# Minibinder variants against a Pseudomonadales esterase

The target is an esterase from Pseudomonadales: MLNIFYCHGFASSFDPGNSKVQTLARLGSVSGCNIDYTRRADEVISHVIERGNFANVDVIVGTSMGGWLATELGSSLGIPFVAINPAADPSQTLRNYIGAGEDYQGKPYTLSESTVASYYPIAKNGCGLILLDEADEVIEARHTQQMLSEYYQVEVFEGGNHRFAHMEEALPLIESFQSDAEVVYGLGET

The starting binder is: MDEYERLERFFERGADERTFHLIIEIADQLADDPEIYEQFLELAREALERGPEAGIERLRELAR

Folding the sequences together gives this model.
Amino acid sequence: MLNIFYCHGFASSFDPGNSKVQTLARLGSVSGCNIDYTRRADEVISHVIERGNFANVDVIVGTSMGGWLATELGSSLGIPFVAINPAADPSQTLRNYIGAGEDYQGKPYTLSESTVASYYPIAKNGCGLILLDEADEVIEARHTQQMLSEYYQVEVFEGGNHRFAHMEEALPLIESFQSDAEVVYGLGET
Amino acid sequence: MDEYERLERFFERGADERTFHLIIEIADQLADDPEIYEQFLELAREALERGPEAGIERLRELAR
């Protein structure tokens, strides 16, 4: 039974009742916190590390901007990560949201150009699994695959969308990936 | 408040490229049912192509 930390995407929140979170919970316990991506990259990372309890986390899982964050946290903390339809270059991806907007609850936000510029490409030095839906409307799956397959295991699912239509199919891959990563980290870090 | 009313408010801001991307990023929270999510994607694409009024009208029909 795995302890999973879940990173949600831009303008969203951590909802343990969300159907994707519920599907992941079939592998164990899923925790998370609300993440404000309208803050600078270093502030986001520091805030999540402060609020999360990563000592007992077996795998960090995230979608979209949360995929980027899962990679940063996993690489920084030495924890395996799963990045789903990730924003591989958030300084480009977040440009679509610059200015005034509203989150999913109708709460206003402002995203500045300088805040977007504080973000940087996904780390390439962690232990990760990249999951992509080929038909993702926001993230170009084949471009992401090309960028990251040299560094991480990449699985591309046919069809799908940005929400990620294949979470149930991905559960065995996530479990197997995490098990393999524990062997590698345990041997290398003892 | 149901997810159709929430999405309608987003369309009322306009159906430009920026609004479309924002809707997609948060639609998971607005419509936690995969089939409803796909309906929202279709409506957002239609609104982007044909203008926000088409998307709003179609969305109101689905919300009734």

All structures and binding effects described here come from computation rather than measurement.

1. By the model's reckoning, the Gln29Ala variant is about as good a binder as the starting design. In the binder's second helix, Gln29 lies against target Ser12 and Tyr104 and hydrogen-bonds to the backbone of target Ser13. Alanine keeps only the Tyr104 contact, which suggests that the other two add little. The starting design remains the running best.

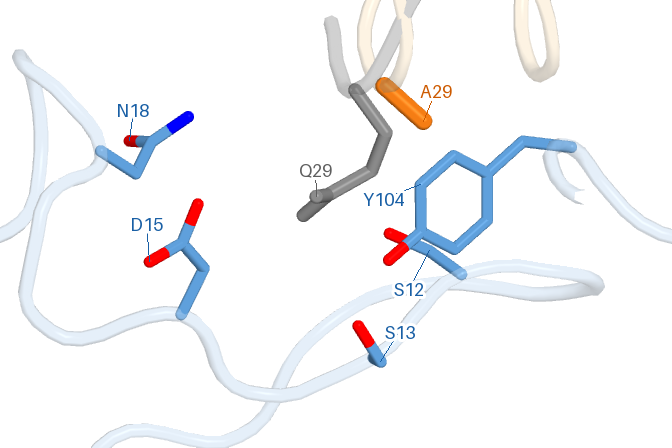
Gln29Ala is shown near target Ser12, Ser13 and Tyr104, with the old side chain gray, the new one orange and target residues blue. The close-ups each come from a single predicted structure, whose polar contacts are dashed; the discussion ignores those that don't recur across predictions.

2. Consider Phe10Lys+Leu41Tyr. Relative to the running best, the predicted affinity is lowered. Beforehand, Phe10 in the binder's first helix grazes target Glu102, Asp103 and Tyr104, while Leu41 in its third helix rests on target Glu137. The variant cannot be placed reliably on the target, so contacts do not explain the loss, and neither edit can be blamed alone. Both are dropped.

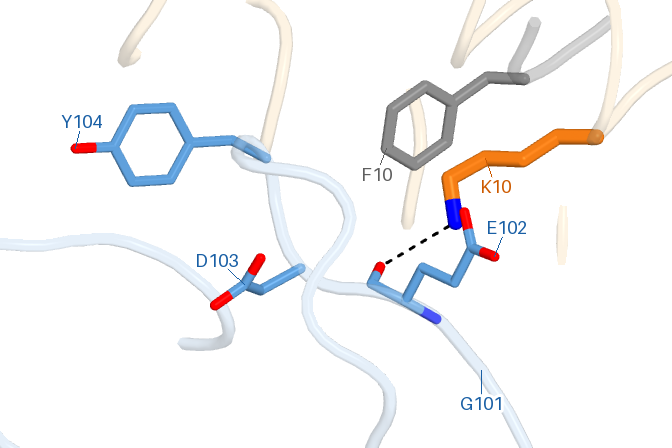
Phe10Lys is shown beside target Glu102, Asp103 and Tyr104.

3. What is modeled in this case is Arg18His, and it appears to leave binding unaffected. Arg18, in the binder's second helix, lies against target Asn96. Histidine keeps that contact, bonds to the same residue's backbone and reaches target Tyr97. Binder Asp28 and Asp32 lose their hydrogen bonds to target Asn18, perhaps offsetting the gains. Arginine stays.

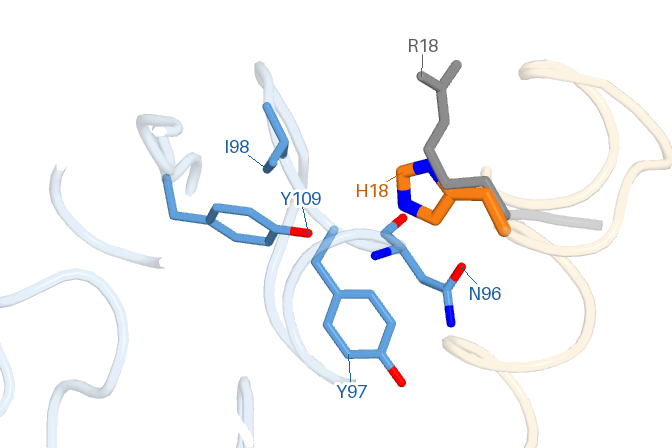
Arg18His is shown with target Asn96, Tyr97 and Ile98.

4. If the binder is given Leu22Thr, it will likely bind the target no differently. Leucine on the second helix touches the aromatic target residues Phe10 and Tyr97, whereas the smaller threonine reaches only Tyr97. A hydrogen bond from binder Asp32 to target Asn18 and a salt bridge from binder Arg45 to target Glu137 also go, at no evident cost. The edit is not kept.

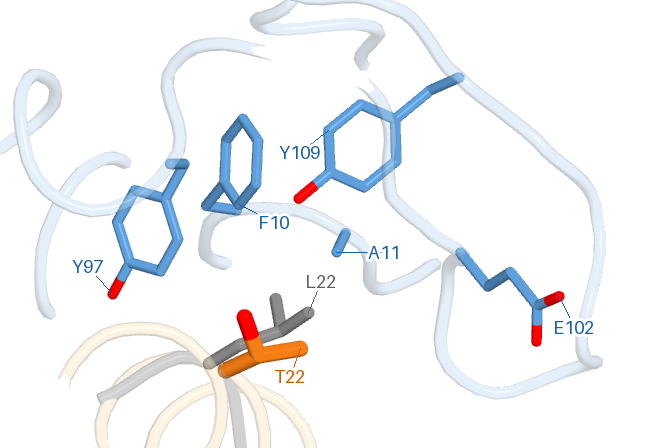
Leu22Thr is shown near target Phe10 and Tyr97.

5. His21Thr: no real change in predicted binding. Both side chains sit against target Asn96 and Tyr97 from the second helix, so a smaller polar residue seems able to do the same job. Binder Asp28 loses its hydrogen bond to target Asn18. The running best is unchanged.

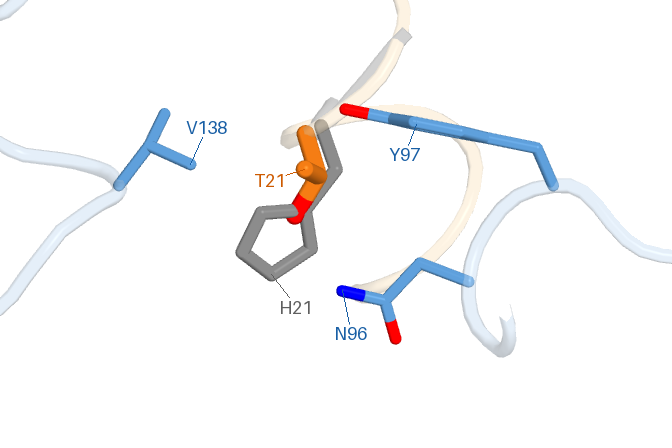
His21Thr is shown with target Asn96, Tyr97 and Val138.

6. By the model's reckoning, the Ile24Ala variant is a far stronger binder than the running best. Isoleucine on the second helix presses against target Val138 and His162, which alanine only brushes. Binder Pro34 gains contact with target Arg163, while binder Glu25 leaves target Tyr97 and binder Arg45 loses its salt bridge to target Glu137. One possible explanation is that the bulky, branched side chain keeps the binder from settling, and alanine also favors a helix. This variant becomes the running best.

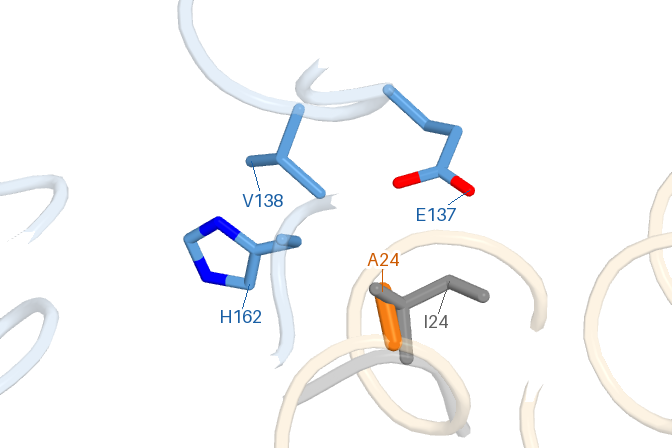
Ile24Ala is shown beside target Glu137, Val138 and His162.

7. Consider Asp28Gln. Relative to the running best, the computed affinity is lowered. From the second helix, aspartate forms salt bridges with target Lys20 and Arg163 and a hydrogen bond with target Asn18. Neutral glutamine hydrogen-bonds to Lys20 and still touches Arg163, but gives up both bridges and the Asn18 bond. This basic patch probably prefers a negative charge, and aspartate stays.

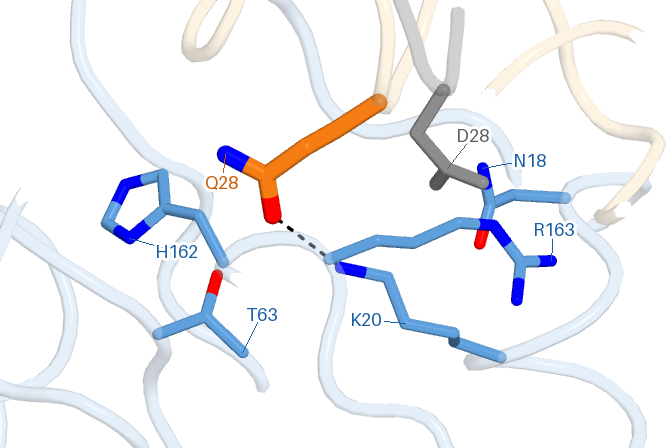
Asp28Gln is shown among target Asn18, Lys20 and Arg163.

8. What is modeled here is Arg18Met, and it appears to impair binding severely. In the running best, binder Arg18 now hydrogen-bonds to the backbone of target Ile98 and Ala100. The variant's placement is too uncertain to assign new contacts. Methionine's side chain cannot donate hydrogen bonds, unlike arginine or the histidine tolerated in the starting design, which may account for the loss. The edit is dropped.

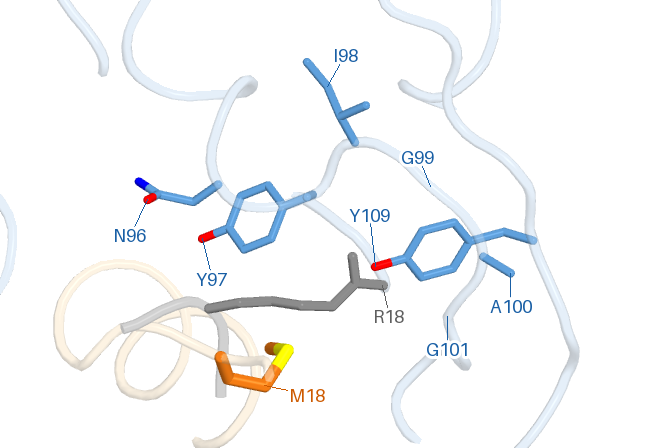
Arg18Met is shown laid onto the earlier design's pose, near target Asn96, Ile98 and Ala100.

9. If the binder is given Arg13Lys, it will likely bind about as well as the running best. Arginine on the first helix both leans on target Glu102 and forms a salt bridge with it. Lysine keeps just the bridge, so either positive side chain seems to serve. The edit is not carried forward.

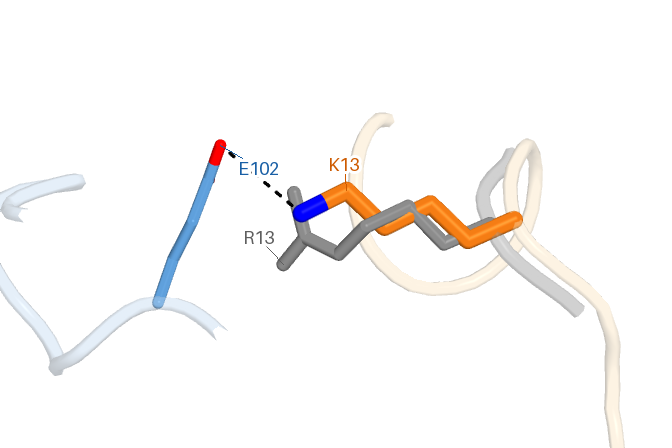
Arg13Lys is shown with target Glu102.

10. Gln29Asn: no change expected in binding. The shorter amide still touches target Tyr104, and a hydrogen bond to target Ser12 replaces glutamine's contacts with Ser12 and the Ser13 backbone. As with alanine, the polar details here seem to matter little. Asparagine is not adopted.

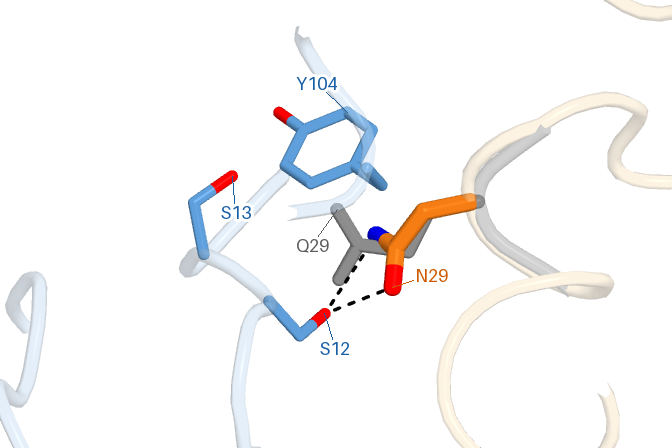
Gln29Asn is shown near target Ser12, Ser13 and Tyr104.

11. By the model's reckoning, the Arg9Lys variant is about as good a binder as the running best. Arginine on the first helix forms a salt bridge with target Glu102, whereas lysine makes no lasting contact. The bridge looks dispensable, possibly because binder Arg6 and Arg13 also pair with that glutamate. Arginine stays.

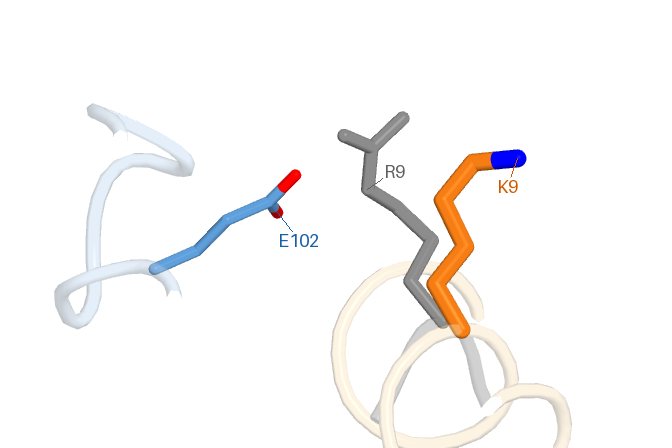
Arg9Lys is shown beside target Glu102.

12. Consider Arg9Tyr. Relative to the running best, the predicted affinity is neither raised nor lowered. Tyrosine replaces the salt bridge by lying against target Glu102 and hydrogen-bonding to it, a further sign that this position needs no charge. The running best stands.

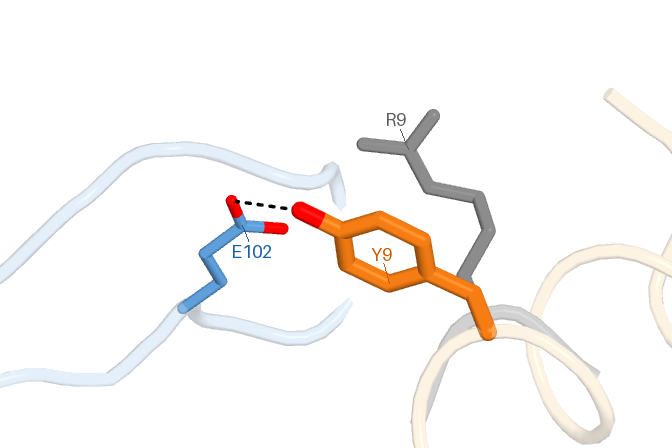
Arg9Tyr is shown with target Glu102.

13. What is modeled in this case is Phe10Ile, and it appears to enhance binding. The binder's phenylalanine only skims target Glu102, Asp103 and Tyr104, and isoleucine has no persistent contact with the target. Binder Leu22 also loses touch with the target's own Phe10. The contacts do not explain the gain, which might arise from packing within the binder. The edit joins Ile24Ala in the running best.

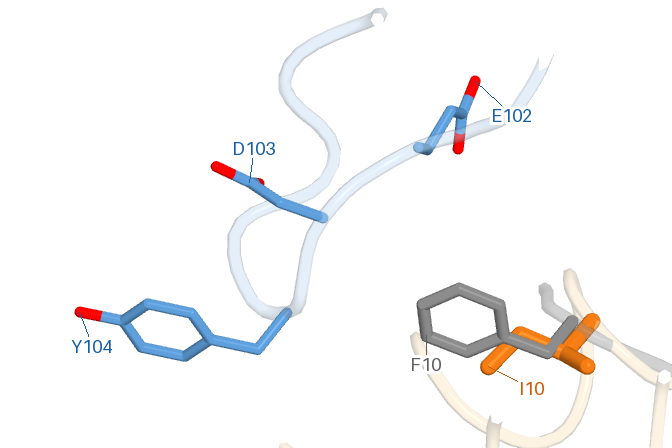
Phe10Ile is shown near target Glu102, Asp103 and Tyr104.

14. If the binder is given Gln29Ala+Leu41Ile, it will likely bind the target better. Binder Ala29 keeps target Tyr104 but lets go of Ser12 and Ser13, and binder Ile41 rests on target Glu137 as leucine does. Binder Tyr37 trades a hydrogen bond to the backbone of target Arg163 for packing and a hydrogen bond with Glu137, while binder Leu22 regains target Phe10. Gln29Ala alone is neutral in the starting design, which hints at a role for Leu41Ile, but that edit is never tested alone. The pair is carried forward.

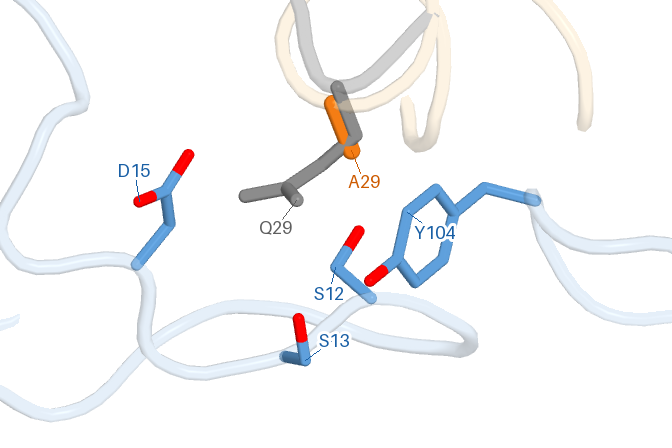
Gln29Ala is shown with target Ser12, Ser13 and Tyr104.

15. Phe11Leu: no appreciable change in computed binding. Neither side chain at this first-helix position holds a contact with the target, so exchanging one hydrophobic residue for another plausibly leaves the interface alone. Phenylalanine stays.

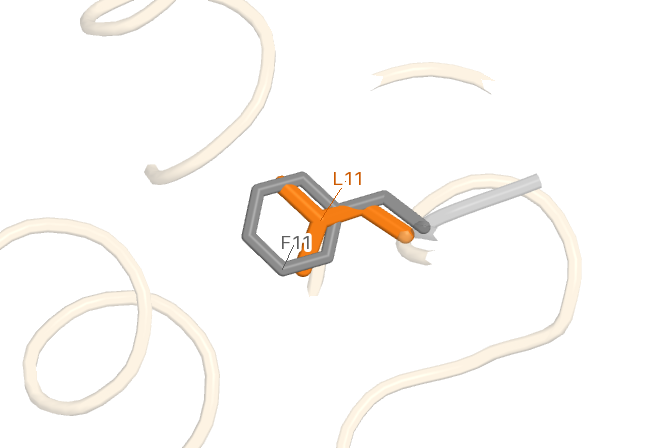
Phe11Leu is shown with no target residue close enough to be drawn.

16. By the model's reckoning, the Ala29Gly variant is a weaker binder than the running best. Alanine's methyl group sits against target Tyr104, which glycine hardly reaches. Binder Leu22 loses target Phe10, although binder Glu25 regains target Tyr97. Glutamine, asparagine and alanine all cover Tyr104, so the cost may come from losing that contact, from glycine loosening the helix, or both. Alanine stays.

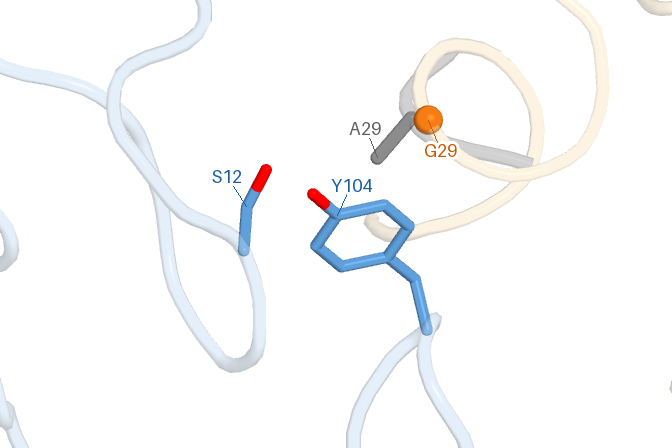
Ala29Gly is shown beside target Ser12 and Tyr104.

17. Consider Arg6Leu. Relative to the running best, the modeled affinity is about the same. Arginine on the first helix hydrogen-bonds to the backbone of target Glu102, Asp103 and Tyr104, forms a salt bridge with Glu102 and touches Gly106. Leucine simply lies against Glu102, Tyr104 and Gly106, and binder His21 loses a hydrogen bond to target Asn96. Nonpolar contact may make up for polar bonds that must compete with water. The edit is not kept.

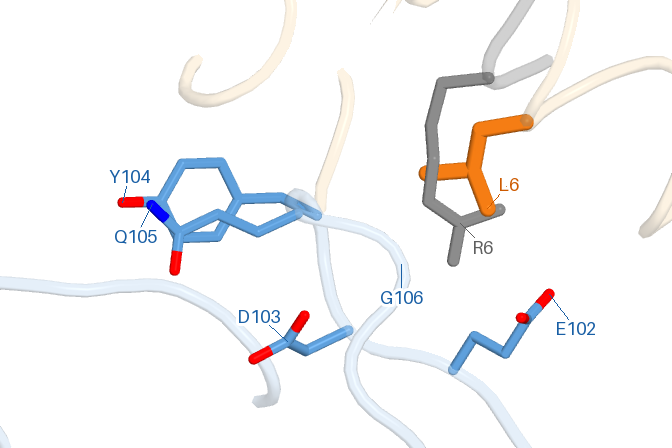
Arg6Leu is shown along target Glu102 to Gly106.

The best design overall is variant 14, which carries Phe10Ile+Ile24Ala+Gln29Ala+Leu41Ile and is predicted to bind far better than the start, with a confidently modeled interface. Its sequence is: MDEYERLERIFERGADERTFHLIAEIADALADDPEIYEQFIELAREALERGPEAGIERLRELAR

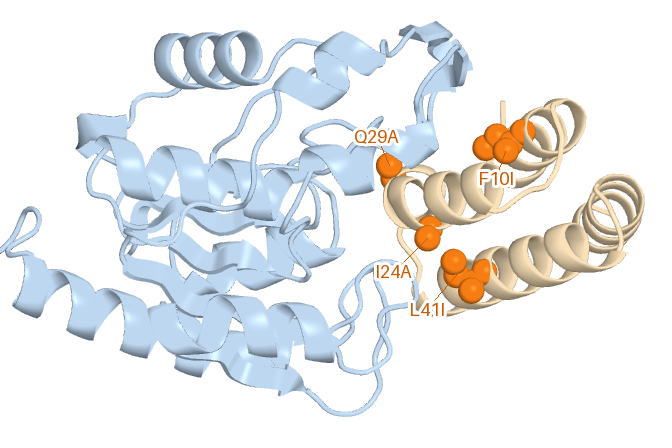
The whole final complex is shown with the target pale blue, the binder pale orange and the side chains that differ from the start as orange spheres.

The predictions favor an interface carried by the binder's second helix. They prefer a small side chain at position 24, facing target Val138 and His162, and an acidic one at 28, paired with target Lys20 and Arg163. Position 18 appears to need a hydrogen-bond donor for the target backbone around Asn96 to Ala100, and at 29 a methyl group is enough to meet target Tyr104. In the final model, binder Glu25 also bonds to target Ser64 and His162, and binder Ile26 and Leu30 lie against Tyr104, though no variant tests these three.

On the flanking helices, the predictions favor isoleucine at binder position 10 and, together with Ala29, isoleucine at 41 beside target Glu137. Binder positions 6, 9, 11, 13, 21 and 22 tolerate the single edits tried. The predictions argue against isoleucine's bulk at 24, loss of the charge at 28, methionine at 18, glycine at 29, and lysine at 10 combined with tyrosine at 41.